One leucine gave this site its character: an oily side chain on a helical stretch of the target where lysines and arginines crowded close by. A binder here had to cover grease and answer positive charge at the same time. The target was a protein from the bacterium Photorhabdus luminescens subsp. laumondii TTO1, and the sequence shown may be only one domain of it.

Target sequence: MAHIQLGNGEIINLTEAETRNSREAKGGYVYMLDNIAYKPMNLNNSIKSVFKNCDRSYGLPSVYLDVFNAKFSFQGSNGIDRNDDATIIKMKRIDTSNNSGNHFFQISHGGRANLENFINNESDKERLKRILRALCAARESNLKDIQGFYSSKGSNPILFCDIHCGTTPSLEIEELIEYTQNRMKNSLDD

The binder was a minibinder of 86 residues.

Starting binder sequence: MSVADRIIAFAQRRKAGEELSDAERAELHELAAALDSEDVDEYIPDPTADAPFVLFKYGDHEVLYDGGPDGPNGALFLSRRARRRR

Structures and binding changes alike were computed with a structure prediction model; nothing was measured in the lab.

The leucine was target Leu132. Around it lay target Lys125, Lys129, Arg130, Arg133 and Arg139, with Cys136 and Ala137 adding a small greasy patch. A second helical stretch supplied Glu178, Gln181, Met184, Lys185 and Leu188. The starting binder met this surface mostly with its strands. Its Phe53, Leu55, Leu64 and Phe77 covered the greasy parts, while Glu42, Asp46, Glu62, Asp66 and Asp70 paired with target lysines and arginines. Each trial below changed the best design so far, called the parent.

## Trial 1: E24D, A33K, P45R, N73R

In this binder, the four substitutions E24D, A33K, P45R and N73R together were predicted to boost binding by a large margin, and the result became the new parent. Positions 24 and 33 sat on the binder's second helix, with no steady target contact before or after. On the first strand, Pro45 had only grazed target Leu188, and Arg45 did the same. In a loop, Asn73 had touched nothing, whereas Arg73 lightly met target Arg56, a residue of like charge. Binder Ile44 lost its packing against Met184. These contacts do not account for so large a gain, and the trial could not say which substitution earned it.

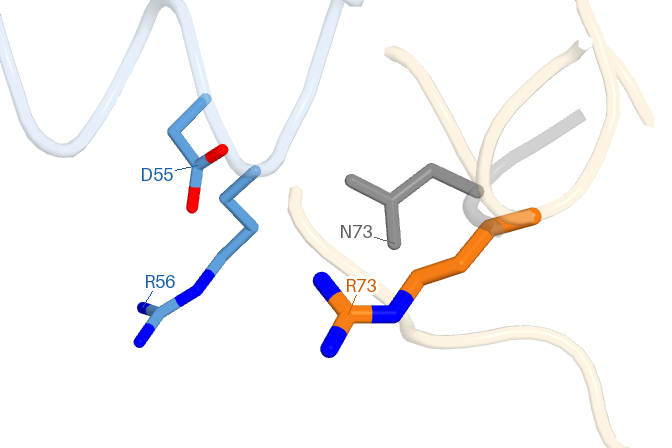
Close-up of N73R, with the old side chain in gray, the new one in orange, and target residues Asp55 and Arg56 in blue. Each close-up shows one of several predicted models, with close polar atoms joined by dashes; the description keeps to bonds found in a majority of the models.

## Trial 2: F53I

Against the parent, F53I was predicted to leave a far poorer binder, so the parent stayed. Phe53, on the second strand, had packed against target Lys129 and Met184. With Ile53 the model settled on no reliable placement, so the new contacts could not be read. A likely reason is the loss of the broad aromatic ring, since isoleucine is greasy too but smaller.

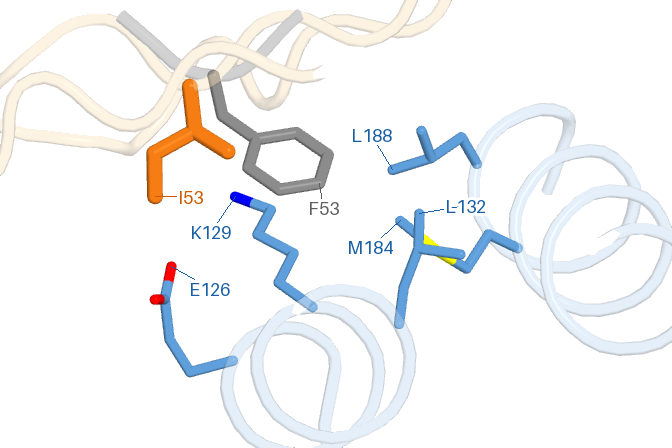
Close-up of F53I, with target residues Glu126, Lys129, Leu132, Met184 and Leu188.

## Trial 3: D36N

Were the binder to take on D36N, the predicted result would be a clear improvement in binding, and this design became the new parent. Position 36 lay in a loop away from the target, and neither Asp36 nor Asn36 made a steady contact. The substitution removed a negative charge and kept a side chain of similar size. Elsewhere, Ile44 regained Met184 while Leu64 gave up Leu132. That exchange does not explain the gain.

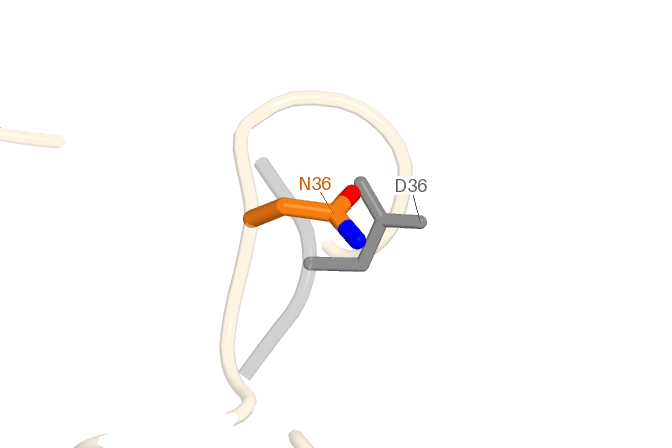
Close-up of D36N, where no target residue is close enough to be drawn.

## Trial 4: R45I, P47N, D70E, A75S

Here's the takeaway for R45I, P47N, D70E and A75S combined: predicted binding deteriorated, and the parent was kept. Arg45 and Pro47 had brushed the target's end at Asp189, with Arg45 also touching Leu188; Ile45 and Asn47 held nothing steadily. In its loop, Asp70 had formed a salt bridge with target Arg130, which Glu70 lost despite carrying the same charge. On the fourth strand, Ala75 had packed against Arg133, and Ser75 hydrogen-bonded to it instead. Phe53 gained Leu132, but Lys57 lost its salt bridge with Glu178 and its hydrogen bond to Gln181. The lost charge pairs may have outweighed the gains, though no single substitution could be blamed.

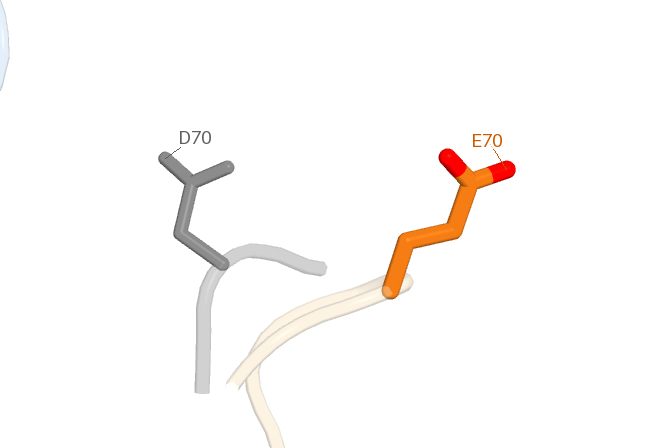
Close-up of D70E, with the old binder laid onto the new pose and no target residue close enough to be drawn.

## Trial 5: R45W, F53Y, D70E, F77H

In this binder, R45W, F53Y, D70E and F77H together were predicted to reduce binding severely, and the parent stayed. Arg45 had grazed Leu188 and Asp189, Phe53 had packed on Lys129 and Met184, and Asp70 had paired with Arg130. Phe77, on the fourth strand, had covered target Tyr58, Cys136, Ala137 and Glu140. The model found no dependable pose for the new design. Two of the substitutions put polar groups into greasy contacts, which may have hurt, but the four effects could not be separated.

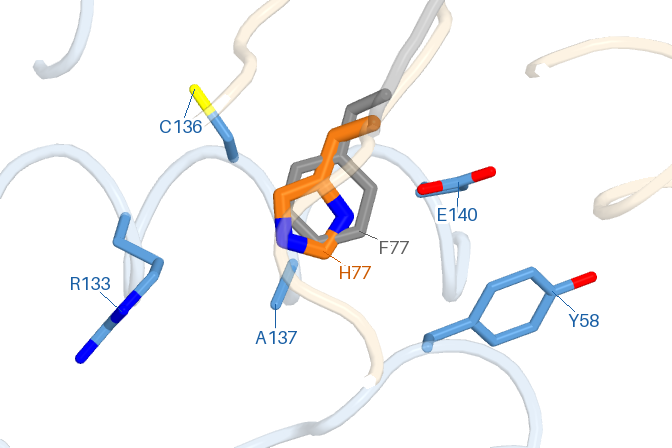
Close-up of F77H, with target residues Tyr58, Arg133, Cys136, Ala137 and Glu140.

## Trial 6: D46Y, F53I, G74N, A75Q

Against the parent, D46Y, F53I, G74N and A75Q were jointly predicted to leave a far poorer binder, and none was carried forward. Asp46, in a loop, had held a salt bridge with target Lys129 and packed on Leu188, despite lying near the like-charged Glu126. Tyr46 had no negative charge to offer that lysine. Phe53 had packed on Lys129 and Met184, Ala75 on Arg133, and Gly74 on nothing steady. The new pose was again unreliable. F53I alone had already brought a large predicted loss, so the other three could not be judged here.

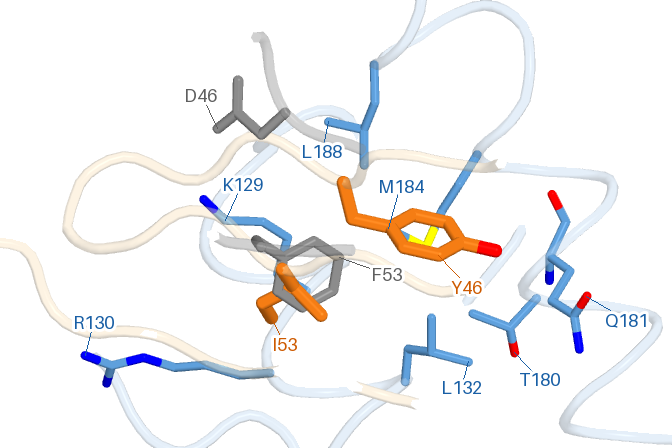
Close-up of D46Y and F53I, with the variant laid onto the earlier design's pose and target residues Lys129, Arg130, Leu132, Thr180, Gln181, Met184 and Leu188.

## Trial 7: L64I

Were the binder to take on L64I, the expected result would be a loss of binding, plain but not extreme; the parent remained. Leu64, on the third strand, had packed on target Arg133 and Cys136. Ile64 packed on Leu132 instead. Phe77 picked up Arg133, but Ile44 let go of Gln181 and Met184, and Leu55 let go of Leu132. Isoleucine is as greasy as leucine but differently shaped, so a poorer fit is the likelier cause.

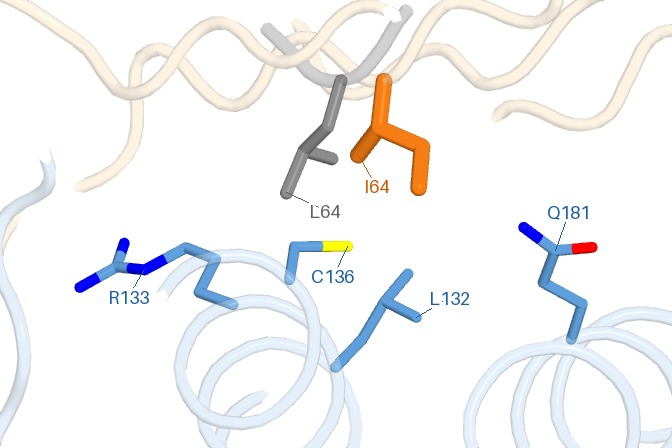
Close-up of L64I, with target residues Leu132, Arg133, Cys136 and Gln181.

## Trial 8: L55S

Here's the takeaway for L55S: predicted binding held about steady, and the parent was kept. Leu55, on the second strand, had packed against target Leu132 and Gln181. The small, polar Ser55 only skimmed both. Meanwhile binder Leu64 took up packing on Leu132, which may have made good the greasy contact that was lost.

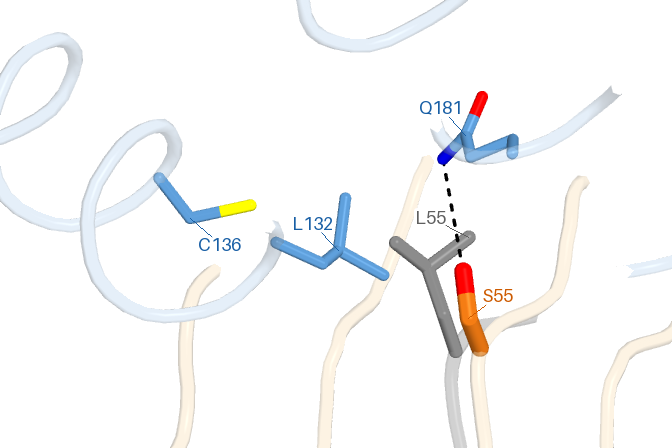
Close-up of L55S, with target residues Leu132, Cys136 and Gln181.

## Trial 9: E62S

In this binder, E62S was predicted to reduce binding sharply, and the parent stayed. Glu62, on the third strand, had formed a salt bridge with target Arg139. Ser62 merely touched Gln181. Leu64 gained Leu132, but Ile44 lost Met184, and Lys57 lost both its salt bridge with Glu178 and its hydrogen bond to Gln181. The simplest inference is that serine, having no charge, left Arg139 unanswered.

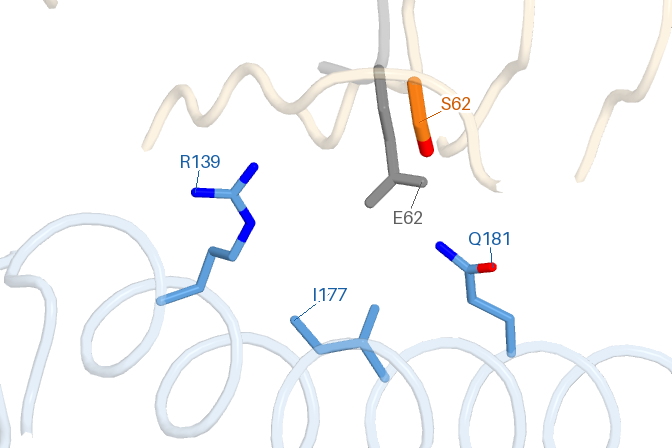
Close-up of E62S, with target residues Arg139, Ile177 and Gln181.

## Trial 10: R45P

Against the parent, R45P was predicted to leave a far poorer binder, so Arg45 was retained. This restored the starting residue at position 45, on the first strand. Arg45 had only light contact with target Leu188 and Asp189, and Pro45 gave no trustworthy pose. Proline cannot offer a positive charge to the acidic end of the target, which may be part of the reason.

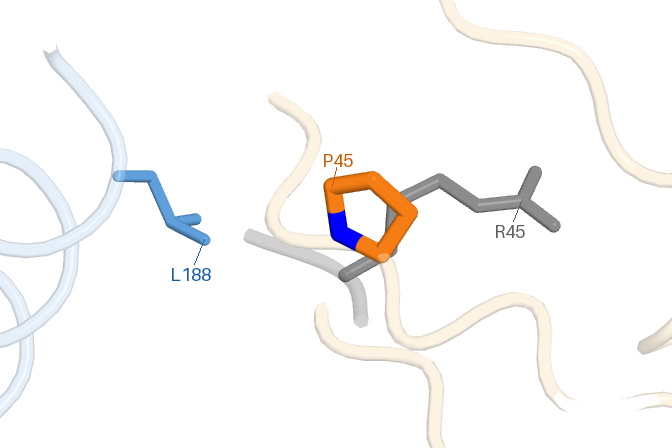
Close-up of R45P, with target residue Leu188.

## Trial 11: Y43G

Were the binder to take on Y43G, the modelled result would be a loss of binding, and the parent stayed. Neither Tyr43, on the first strand, nor Gly43 made a steady target contact. Elsewhere, Glu62 came close to the like-charged Glu178, and Lys57 lost its hydrogen bond to Gln181. Removing the bulky aromatic side chain may have unsettled the binder itself.

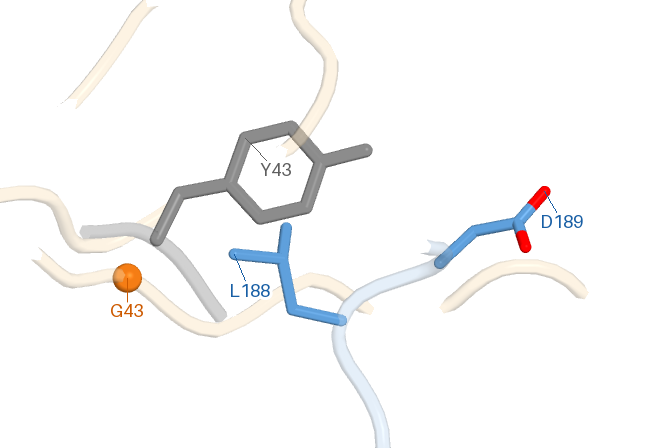
Close-up of Y43G, with target residues Leu188 and Asp189.

## Trial 12: L64F

Here's the takeaway for L64F: predicted binding clearly improved, and this design became the new parent. Leu64 had packed on target Arg133 and Cys136. Phe64 kept both and added Leu132, which Phe53 also reached. There were costs: Lys57 lost its hydrogen bond to Gln181, and Asp70 its salt bridge with Arg130. The larger aromatic side chain probably covered more of the greasy surface.

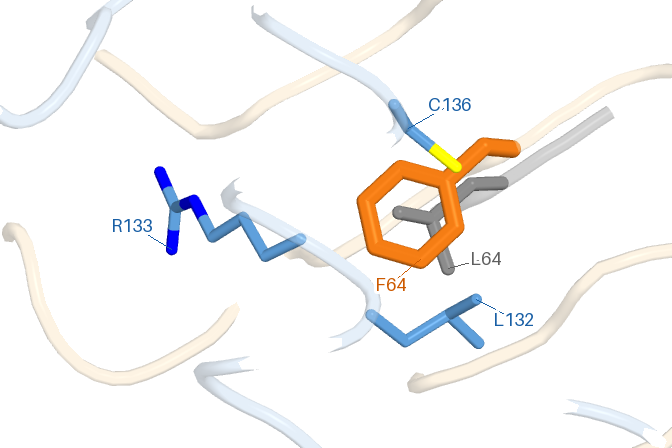
Close-up of L64F, with target residues Leu132, Arg133 and Cys136.

## Trial 13: F77H

In this binder, F77H was predicted to reduce binding severely, and the parent stayed. Phe77 had packed on target Tyr58, Cys136, Ala137 and Glu140. No reliable pose emerged with His77. Histidine is also aromatic but more polar, and so probably a poorer match for the greasy part of this pocket. Here the substitution stood alone, so the loss was its own.

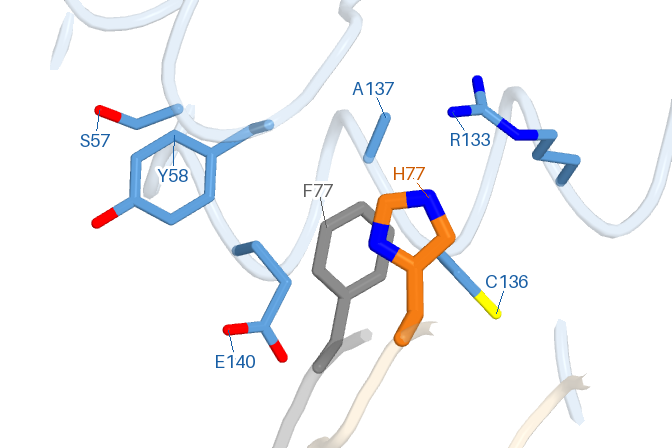
Close-up of F77H, with target residues Ser57, Tyr58, Arg133, Cys136, Ala137 and Glu140.

## Trial 14: R45N

Against the parent, R45N was predicted to leave a much poorer binder, and Arg45 was kept. Both Arg45 and Asn45 only grazed target Leu188. Asp70 recovered its salt bridge with Arg130, yet Ile44 lost Met184 and Asp46 lost its packing on Lys125. Asparagine is polar but uncharged, so the missing positive charge near the target's acidic end is again a possible cause.

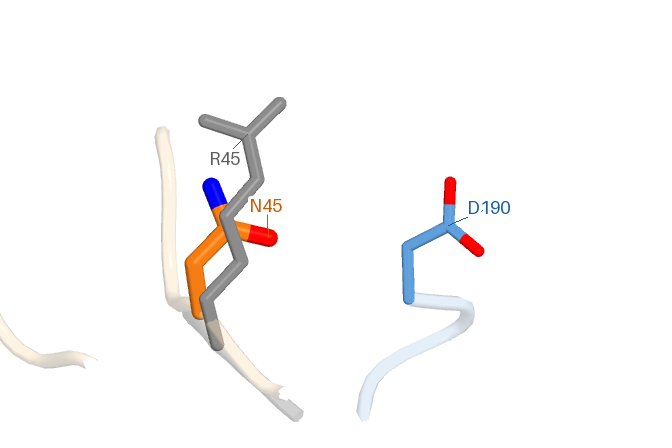
Close-up of R45N, with target residue Asp190.

## Trial 15: Y43K

Were the binder to take on Y43K, the predicted result would be a large loss of binding, and the parent stayed. Lys43, like Tyr43, had no steady target contact. Its neighbor Glu42 lost the salt bridge with target Lys185, and Asp46 lost Lys125. As with glycine, the aromatic side chain was gone, which may have disturbed the strand.

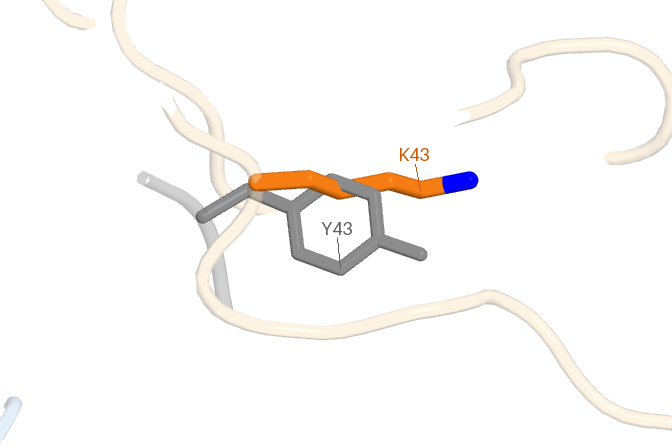
Close-up of Y43K, where no target residue is close enough to be drawn.

## Trial 16: A75D

Here's the takeaway for A75D: predicted binding deteriorated badly, and Ala75 was kept. Ala75, on the fourth strand, had lightly touched target Arg133. An aspartate might have been expected to attract that arginine, but the model gave no dependable pose, and the contacts do not explain the loss.

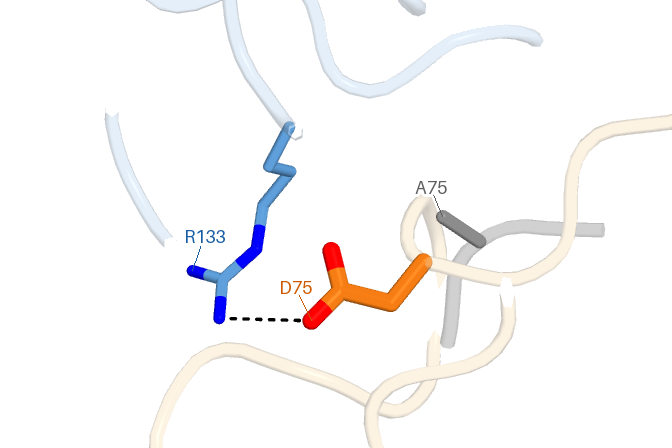
Close-up of A75D, with target residue Arg133.

## Trial 17: L55F, F64L, A75P, F77L

In this binder, L55F, F64L, A75P and F77L together were predicted to reduce binding, and the parent stayed. Phe55 spread over target Leu132, Cys136, Ile177 and Gln181, where Leu55 had met only Leu132 and Gln181. Leu64 lost Leu132, as did Phe53. Pro75 packed on Arg133 more firmly than Ala75 had, and Leu77 kept all of Phe77's contacts. F64L undid a substitution that had helped alone, so it may account for part of the loss; the other three remained unresolved.

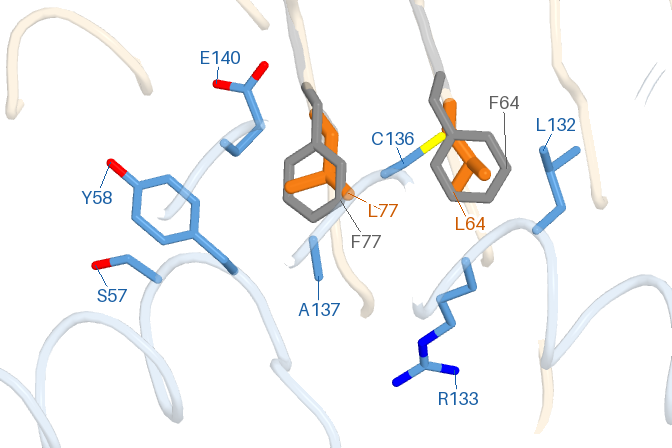
Close-up of F77L and F64L, with target residues Ser57, Tyr58, Leu132, Arg133, Cys136, Ala137 and Glu140.

## The best design

The overall best was the design from trial 12, carrying E24D, A33K, P45R, N73R, D36N and L64F. It was predicted to bind far better than the starting design.

Final binder sequence: MSVADRIIAFAQRRKAGEELSDADRAELHELAKALNSEDVDEYIRDPTADAPFVLFKYGDHEVFYDGGPDGPRGALFLSRRARRRR

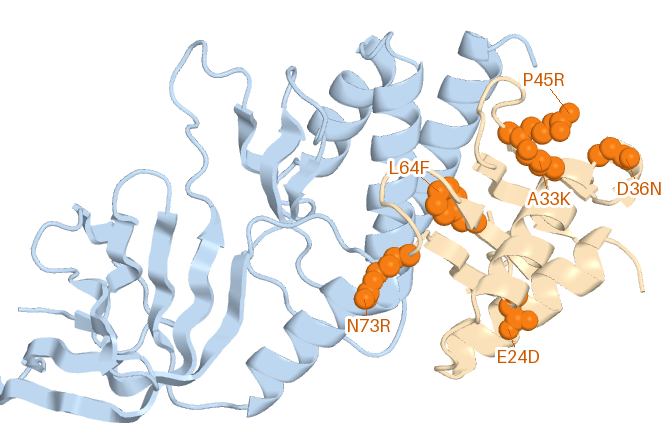
The whole final complex, with the target in pale blue, the binder in pale orange, and the side chains that differ from the start as orange spheres.

## What this target wants from a binder

The predictions favored large aromatic side chains at the greasy center. Phe53 and Phe77 each fared far worse when replaced alone, by isoleucine and histidine respectively, and at position 64 phenylalanine beat leucine, which beat isoleucine. Position 55 was more forgiving, since serine did about as well as leucine.

Around that center, the predictions favored acidic side chains facing the target's lysines and arginines. Glu62, opposite Arg139, had the clearest support. Glu42, Asp46, Asp66 and Asp70 made similar pairs in the final model, but Asp46 and Asp70 were changed only in mixtures, and Glu42 and Asp66 never were.

Light contact did not mean low importance. Arginine was favored at position 45, near the acidic end of the target, over proline and asparagine. Tyr43 was worth keeping although it met no target residue. Aspartate at position 75 was best avoided, for reasons the contacts left open.